The target was the formylmethanofuran dehydrogenase subunit E domain-containing protein from Methanotrichaceae.

Target sequence: MRPSTADGAAGAGGSILEETIERAVEFHGHLGPFLVLGVRMGLFARRELDSAPGEMEAAVKTGAVPSLSCLLDGIQVSAGCTLGRGNISVEPPGIAEAEFSASGRRVTIRARAEVVGEIKSWRERYASLEEAARKISKRSDEELFSWERGPG

Starting binder, a nanobody (a single antibody domain), with both chains numbered sequentially as shown: QVQLVETGGGLVQAGGSLRLSCAASGNTGSILSMGWYRQAPGKQRELVAAIAILGRTSYADSVQGRFTISRDNAKNAVYLQMNSLTPEDTAVYFCNADTRPGGTLGGPGSYWGQGTQVTVSS

Modelled complex:
Amino acid sequence: MRPSTADGAAGAGGSILEETIERAVEFHGHLGPFLVLGVRMGLFARRELDSAPGEMEAAVKTGAVPSLSCLLDGIQVSAGCTLGRGNISVEPPGIAEAEFSASGRRVTIRARAEVVGEIKSWRERYASLEEAARKISKRSDEELFSWERGPG
Amino acid sequence: QVQLVETGGGLVQAGGSLRLSCAASGNTGSILSMGWYRQAPGKQRELVAAIAILGRTSYADSVQGRFTISRDNAKNAVYLQMNSLTPEDTAVYFCNADTRPGGTLGGPGSYWGQGTQVTVSS
Repeated sequence: MRPSTADGAAGAGGSILEETIERAVEFHGHLGPFLVLGVRMGLFARRELDSAPGEMEAAVKTGAVPSLSCLLDGIQVSAGCTLGRGNISVEPPGIAEAEFSASGRRVTIRARAEVVGEIKSWRERYASLEEAARKISKRSDEELFSWERGPG
Repeated sequence: QVQLVETGGGLVQAGGSLRLSCAASGNTGSILSMGWYRQAPGKQRELVAAIAILGRTSYADSVQGRFTISRDNAKNAVYLQMNSLTPEDTAVYFCNADTRPGGTLGGPGSYWGQGTQVTVSS
């Protein structure tokens, strides 16, 4: 429990993004920019498909190779699409893209190439991967992603 | 494990300024939030300022507008800039880090530094 606003400290009323990233870091082990992108993709998909966690299926095109595959952990936490529930698949060709579907609707979300490039070359702009993650987390969906909607 | 070391405390005249530093080492990537607490003689330890994982800051009412918490990503350090100090700010200041699932700043299982004394003379 975070301290109350009466103490002037960070309270339990943190944003859904902040709370979800905290849970993702607890799951994943550290704060990183691809983890943040995965959290953002899952939250975006939930809004687009009007779905609760666990009500969607996800096909994540990252492959299983770090660091890009860290996006997968962000999706698992934010979207409730997990290996244990059987509603996620990890697919080629190793790009920052995921497809979510629910109830006959679908959205495909891809991180913009310049964002992925910035993360891969993070040492050119940031003192740490954590700083990169925090800066990425503040960008709008339009700055981070392109997406396409379609029938399921 | 996380280790926290505070520096920057000392004696300052009322109206003056101090900057406290808290350097984190060990498994710092797992830190969810960090903050500063203070404890004056005979009083309970109270939260003064906090910075959340994405940089959101919050402050106790008594220090709002005078104190600023900030993060140095390169050094895994958190700072407390204290301006317009009054004798009521006299306390031992402690750094705290929350790394635990479901945990809170200052709660069970969080990490504390050793404390640094701040004394504000009239």

All structures described here were computed models, and every gain, loss or absence of change was likewise a computational estimate, not a measurement.

### Round 1: p.Leu32Phe

The p.Leu32Phe variant showed poorer predicted binding than the starting design. Leu32 sits in CDR1, the first binding loop, where it packed against Val25 and Glu26 on a target helix. With phenylalanine there, the model gave no dependable placement of the binder, so no replacement contacts could be read. The bulkier aromatic ring may have been too large for a space that leucine filled. The starting design remained the working design.

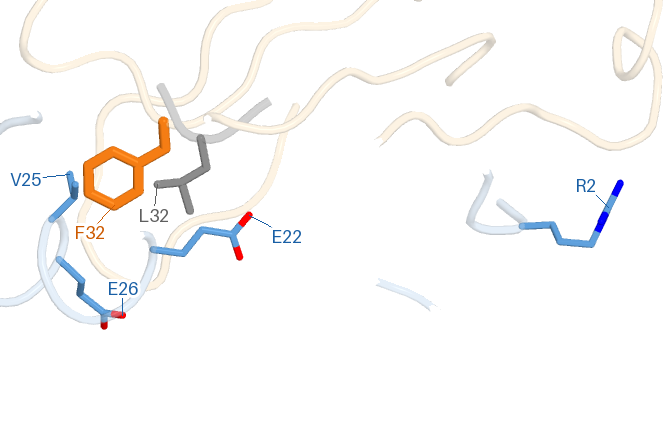
Close-up of p.Leu32Phe, with the old side chain in gray, the new one in orange and target residues Arg2, Glu22, Val25 and Glu26 in blue. Dashes in these pictures mark polar contacts in a single prediction; some don't hold up in repeat predictions, and the text doesn't count them.

### Round 2: p.Gly102Thr

Assuming the binder acquired p.Gly102Thr, the complex was predicted to be about as stable as before. Gly102 lies in CDR3, the third binding loop, and its backbone hydrogen-bonded to target Glu26. Thr102 lost that bond and only grazed target Arg2, while the backbone of binder Gly29, in CDR1, gained a hydrogen bond to target Glu130. One polar contact traded for another may account for the even result. The substitution was not carried forward.

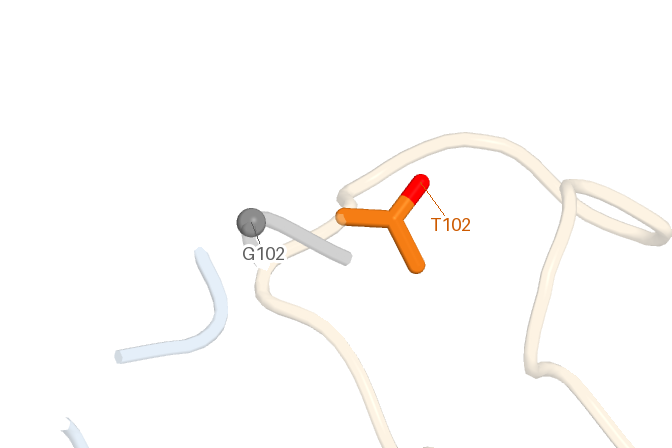
Close-up of p.Gly102Thr, with the old binder laid onto the new pose; no target residue is close enough to be drawn.

### Round 3: p.Gly102Leu

Introducing p.Gly102Leu was predicted to lower binding to the target. The starting point was again Gly102, with its backbone hydrogen bond to target Glu26. No trustworthy arrangement emerged for the leucine variant, so the fate of that bond is unknown. Leucine is bulkier than glycine and, unlike threonine, wholly greasy, which may suit a neighborhood containing the charged target residues Arg2 and Glu26 poorly. The working design stayed unchanged.

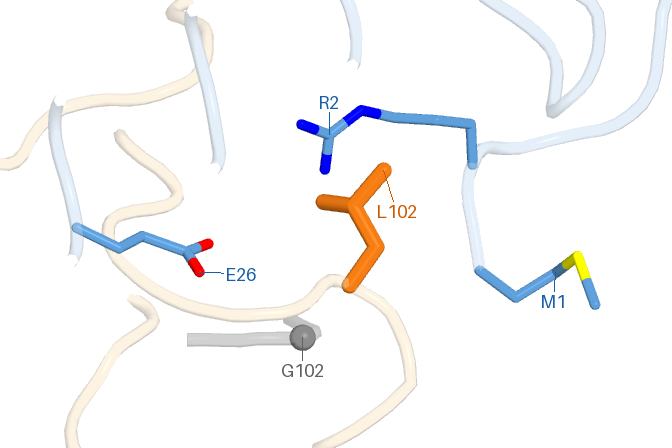
Close-up of p.Gly102Leu, with the variant laid onto the earlier design's pose and target residues Met1, Arg2 and Glu26 drawn.

### Round 4: p.Ser30Pro

The p.Ser30Pro variant showed poorer predicted binding. Ser30, in CDR1, made only slight contact with target Gly29, so little direct interaction was at stake. Its neighbor, binder Gly29, did matter to the interface, through a backbone-to-backbone hydrogen bond with target Leu31. The proline variant had no reliably modelled pose. Proline restricts the backbone, and that may have disturbed the loop around this bond. Ser30 was kept.

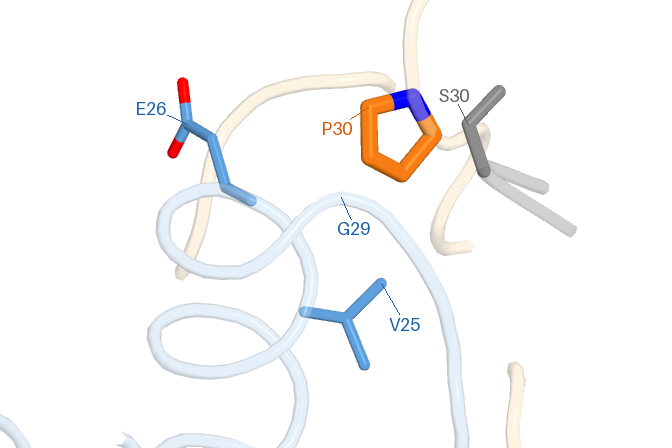
Close-up of p.Ser30Pro, with target residues Val25, Glu26 and Gly29 drawn.

### Round 5: p.Arg100Thr

Assuming the binder acquired p.Arg100Thr, the complex was predicted to be more stable. Arg100, in CDR3, had merely brushed target Glu26. Thr100 instead formed a backbone hydrogen bond to target Arg2. Elsewhere, binder Gly29 gained a backbone hydrogen bond to target Glu130, and binder Asp98 now packed against Arg2 as well. Replacing a long, positively charged side chain with a small neutral one may have eased the loop's approach to the positively charged Arg2. The substitution was carried forward, and the working design now had Thr100.

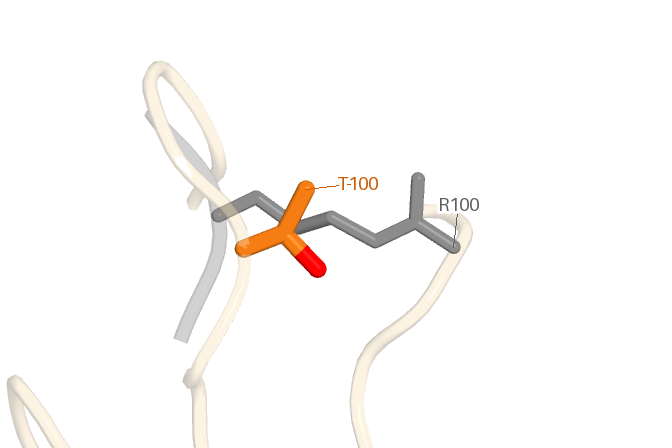
Close-up of p.Arg100Thr; no target residue is close enough to be drawn.

### Round 6: p.Thr28Lys

Introducing p.Thr28Lys was predicted to lower binding to the target by a large margin. Thr28, in CDR1, had only light contact with target Glu130. The lysine variant yielded no pose firm enough to interpret. A positive charge near a glutamate would ordinarily be expected to help, so the contacts do not explain the size of this loss. The working design kept Thr28.

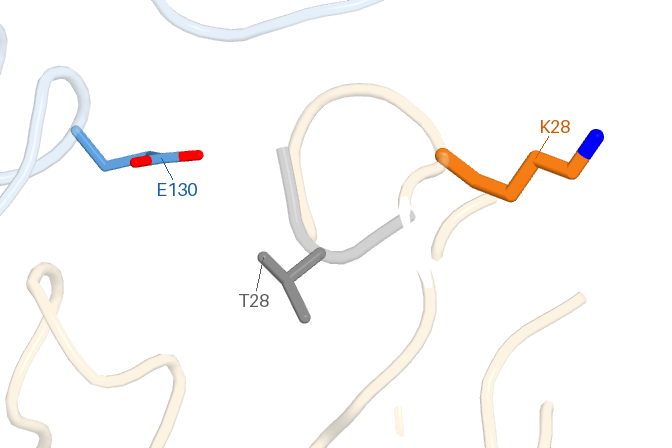
Close-up of p.Thr28Lys, with the variant laid onto the earlier design's pose and target residue Glu130 drawn.

### Round 7: p.Ile53Asn

The p.Ile53Asn variant showed much poorer predicted binding. Ile53, in CDR2, the second binding loop, packed against target Glu22, Val25 and Leu31, and its backbone hydrogen-bonded to target Arg134. The model could not place the asparagine variant with confidence. Asparagine is polar and would be expected to fill a greasy contact with Val25 and Leu31 less well than isoleucine does. Ile53 was retained.

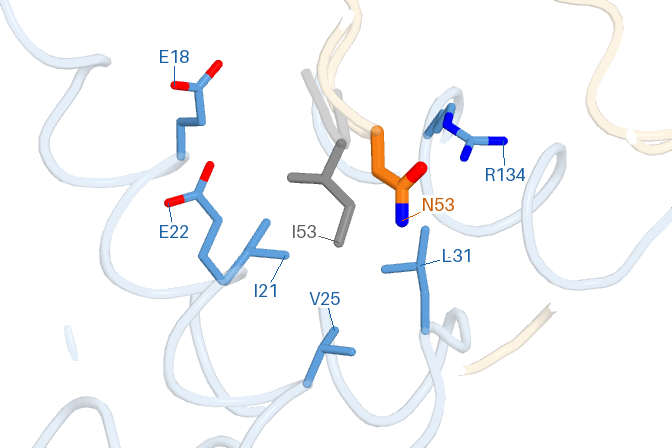
Close-up of p.Ile53Asn, with the variant laid onto the earlier design's pose and target residues Glu18, Ile21, Glu22, Val25, Leu31 and Arg134 drawn.

### Round 8: p.Arg56Lys

Assuming the binder acquired p.Arg56Lys, the complex was predicted to be less stable. Arg56, in CDR2, formed a salt bridge with target Glu18. Lysine carries the same positive charge, yet its variant had no well-defined pose, so it is unclear whether the salt bridge survived. Charge alone was apparently not enough; arginine's larger head group, which can form more hydrogen bonds, may be better suited to this spot. The working design kept Arg56.

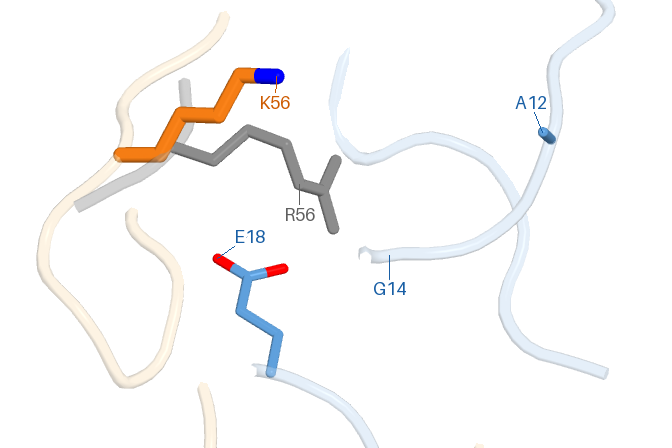
Close-up of p.Arg56Lys, with target residues Ala12, Gly14 and Glu18 drawn.

### Round 9: p.Leu54Gly

Introducing p.Leu54Gly was predicted to lower binding to the target strongly. Leu54, next to Ile53 in CDR2, packed against Leu17, Glu18, Ile21 and Ser137 of the target, and its backbone hydrogen-bonded to target Lys138. Glycine has no side chain with which to fill that space, and this loss of packing probably contributed. The binder's position became too uncertain to show which contacts remained. Leu54 stayed in place.

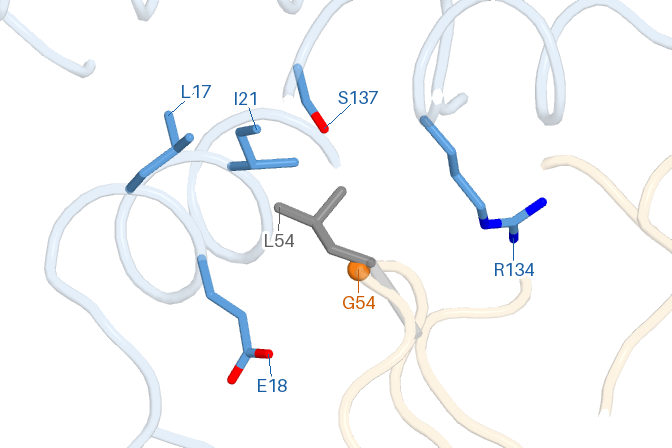
Close-up of p.Leu54Gly, with the variant laid onto the earlier design's pose and target residues Leu17, Glu18, Ile21, Arg134 and Ser137 drawn.

### Round 10: p.Ile53Leu

The p.Ile53Leu variant showed much poorer predicted binding. The working design still had Ile53 packed on target Glu22, Val25 and Leu31, with its backbone bonded to Arg134. Leucine is equally greasy and has the same number of atoms, but it branches at a different point along the side chain. That difference in shape may matter here, although the variant's contacts could not be read with any certainty. Isoleucine was kept.

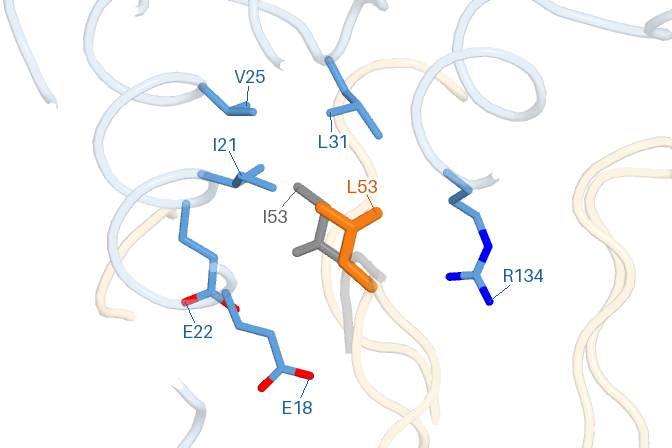
Close-up of p.Ile53Leu, with target residues Glu18, Ile21, Glu22, Val25, Leu31 and Arg134 drawn.

### Round 11: p.Leu105Pro

Assuming the binder acquired p.Leu105Pro, the complex was predicted to be more stable. Neither Leu105 nor Pro105, in CDR3, held a lasting contact with the target, so any benefit was indirect. The whole pose shifted: binder Leu32 gained packing on target Glu22 but lost it on Arg2 and Glu26, Arg56 gained packing on target Gly13, and Asp98 no longer packed on Arg2. Proline may have favored a more suitable loop shape, but these mixed changes do not prove it. The working design now combined Thr100 with Pro105.

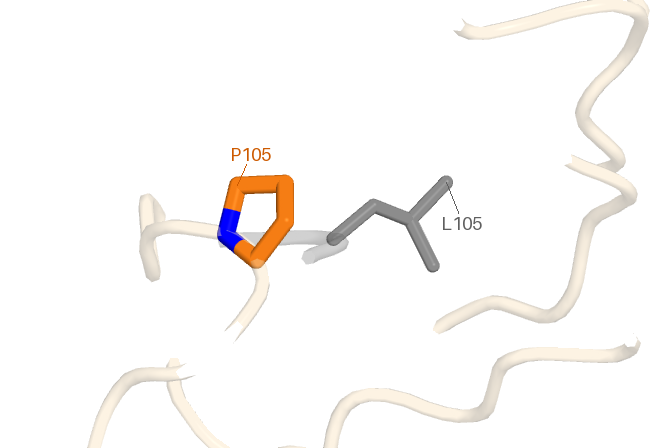
Close-up of p.Leu105Pro, with the old binder laid onto the new pose; no target residue is close enough to be drawn.

### Round 12: p.Leu54Arg

Introducing p.Leu54Arg was predicted to lower binding to the target severely. Leu54 still packed on target Leu17, Glu18, Ile21 and Ser137, with its backbone bonded to Lys138. Arginine would bring a long, charged side chain into this largely greasy contact, close to the like-charged Lys138, which is a plausible source of the loss. The prediction offered no settled pose to test that idea. Leu54 was retained.

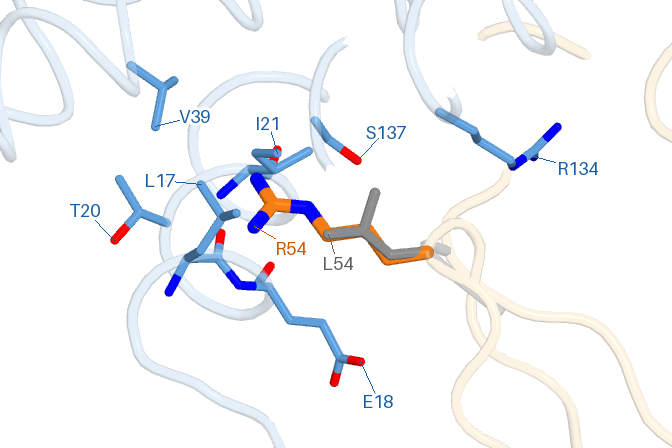
Close-up of p.Leu54Arg, with the variant laid onto the earlier design's pose and target residues Leu17, Glu18, Thr20, Ile21, Val39, Arg134 and Ser137 drawn.

### Round 13: p.Ser58Thr

The p.Ser58Thr variant showed far better predicted binding. Position 58, in CDR2, had no steady target contact with either residue, but the pose shifted. Binder Asn73, in the framework outside the binding loops, gained a backbone hydrogen bond to target Ser128 and another hydrogen bond to target Glu131. Binder Gly29 lost its backbone-to-backbone bond with target Leu31. The new Asn73 bonds may account for part of the gain, but how one extra methyl group at position 58 led to them is not evident. Thr58 joined Thr100 and Pro105 in the working design.

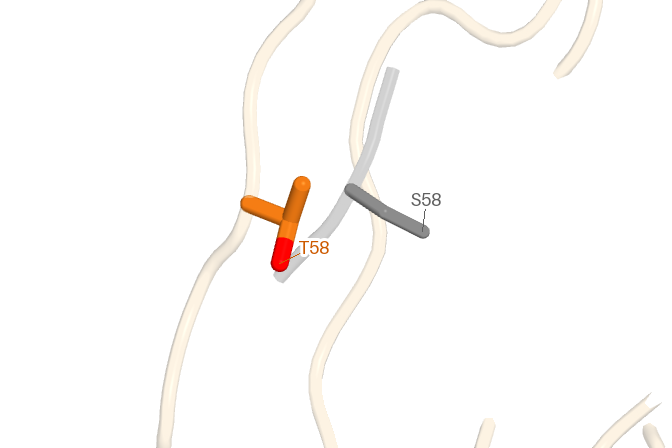
Close-up of p.Ser58Thr; no target residue is close enough to be drawn.

### Round 14: p.Ile53Met

Assuming the binder acquired p.Ile53Met, the complex was predicted to be far less stable. In the new pose, Ile53 packed on target Ile21, Glu22 and Leu31 and kept its backbone hydrogen bond to Arg134. Methionine is also greasy, but it is longer, unbranched and more flexible, so it may fit this space less snugly. Its variant could not be positioned reliably. Ile53 remained.

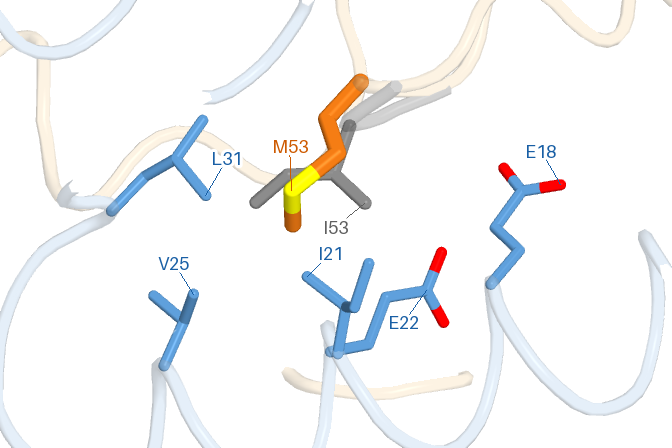
Close-up of p.Ile53Met, with target residues Glu18, Ile21, Glu22, Val25 and Leu31 drawn.

### Round 15: p.Leu54Ile

Introducing p.Leu54Ile was predicted to lower binding to the target greatly. Leu54 packed on target Leu17, Glu18, Ile21 and Ser137, and its backbone bonded to Lys138. Isoleucine preserves the greasy character and atom count but moves the branch point closer to the backbone, which may spoil the fit. No interpretable pose was available to confirm this. The working design kept Leu54.

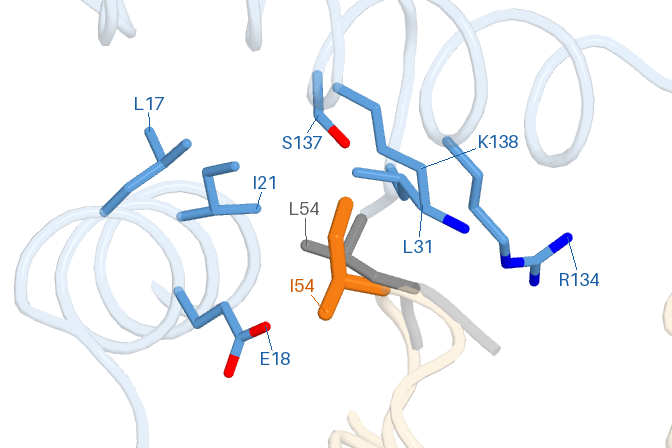
Close-up of p.Leu54Ile, with target residues Leu17, Glu18, Ile21, Leu31, Arg134, Ser137 and Lys138 drawn.

### Round 16: p.Pro105Leu

The p.Pro105Leu variant showed poorer predicted binding. This substitution restored the original residue at position 105, now alongside Thr58 and Thr100. Pro105 had no steady target contact; Leu105 touched target Arg2 and Pro3 only lightly, and the pose shifted again. A slight added contact evidently did not compensate for losing proline, whose influence on loop shape may be what counts. Pro105 was kept.

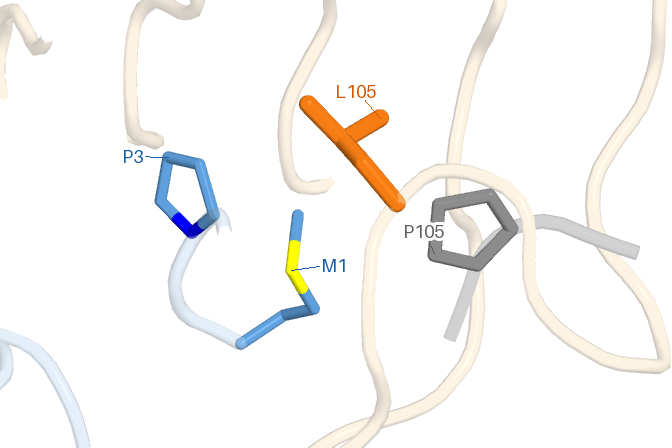
Close-up of p.Pro105Leu, with target residues Met1 and Pro3 drawn.

### Round 17: p.Leu32Val

Assuming the binder acquired p.Leu32Val, the complex was predicted to be far less stable. Val32 packed on the same target residues as Leu32, Glu22 and Val25. Elsewhere, binder Asn73 lost its hydrogen bonds to target Ser128 and Glu131 and gained one to Arg134, while binder Gly29 regained its backbone-to-backbone bond with target Leu31. Valine is shorter than leucine and may have filled the space less completely, allowing the binder to settle differently. The working design was left as it stood.

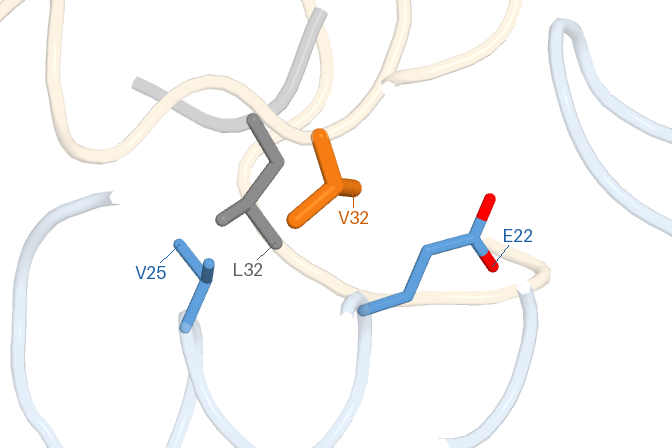
Close-up of p.Leu32Val, with target residues Glu22 and Val25 drawn.

### Final design

The best design overall was the one reached in round 13, p.Ser58Thr/p.Arg100Thr/p.Leu105Pro relative to the start. It was predicted to bind far better than the starting design, with a confidently modelled interface.

Final binder sequence: QVQLVETGGGLVQAGGSLRLSCAASGNTGSILSMGWYRQAPGKQRELVAAIAILGRTTYADSVQGRFTISRDNAKNAVYLQMNSLTPEDTAVYFCNADTTPGGTPGGPGSYWGQGTQVTVSS

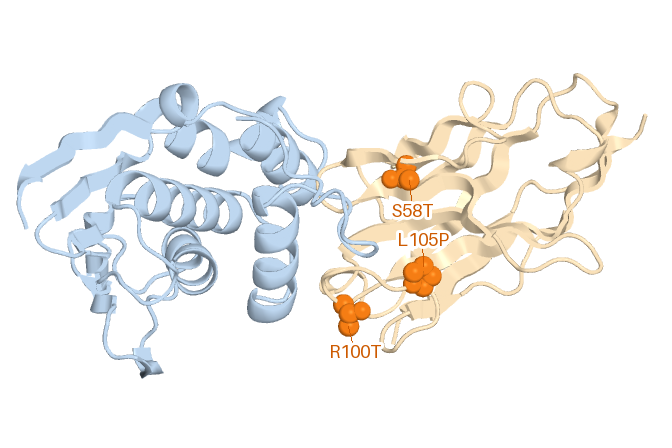
The whole final complex, with the target in pale blue, the binder in pale orange and the side chains that differ from the start as orange spheres.

### What this target wants from a binder

The predictions favored a compact greasy contact from CDR2 and CDR1 against the target's helices, framed by polar contacts. Position 53 called for isoleucine, packed on target Ile21, Glu22 and Leu31; asparagine, leucine and methionine all fared far worse. Position 54 called for leucine, packed on target Leu17, Glu18, Ile21 and Ser137; glycine, arginine and isoleucine were all strongly disfavored. At position 32, leucine outperformed both the larger phenylalanine and the shorter valine. Greasiness alone was therefore not enough: the shape of the side chain appeared to matter too.

Around this core, arginine at position 56 was preferred over lysine opposite target Glu18. Asn73 supplied hydrogen bonds to target Ser128 and Glu131, although no substitution at that position tested its importance directly.

In CDR3, the predictions favored threonine over arginine at position 100 and proline over leucine at position 105, the latter in two different backgrounds. Position 102 tolerated threonine but not leucine. Threonine at position 58 brought a large predicted gain without touching the target, so residues outside the direct contacts also deserve attention. The predictions advised against proline at position 30 and lysine at position 28, though the reason for the latter remains unclear.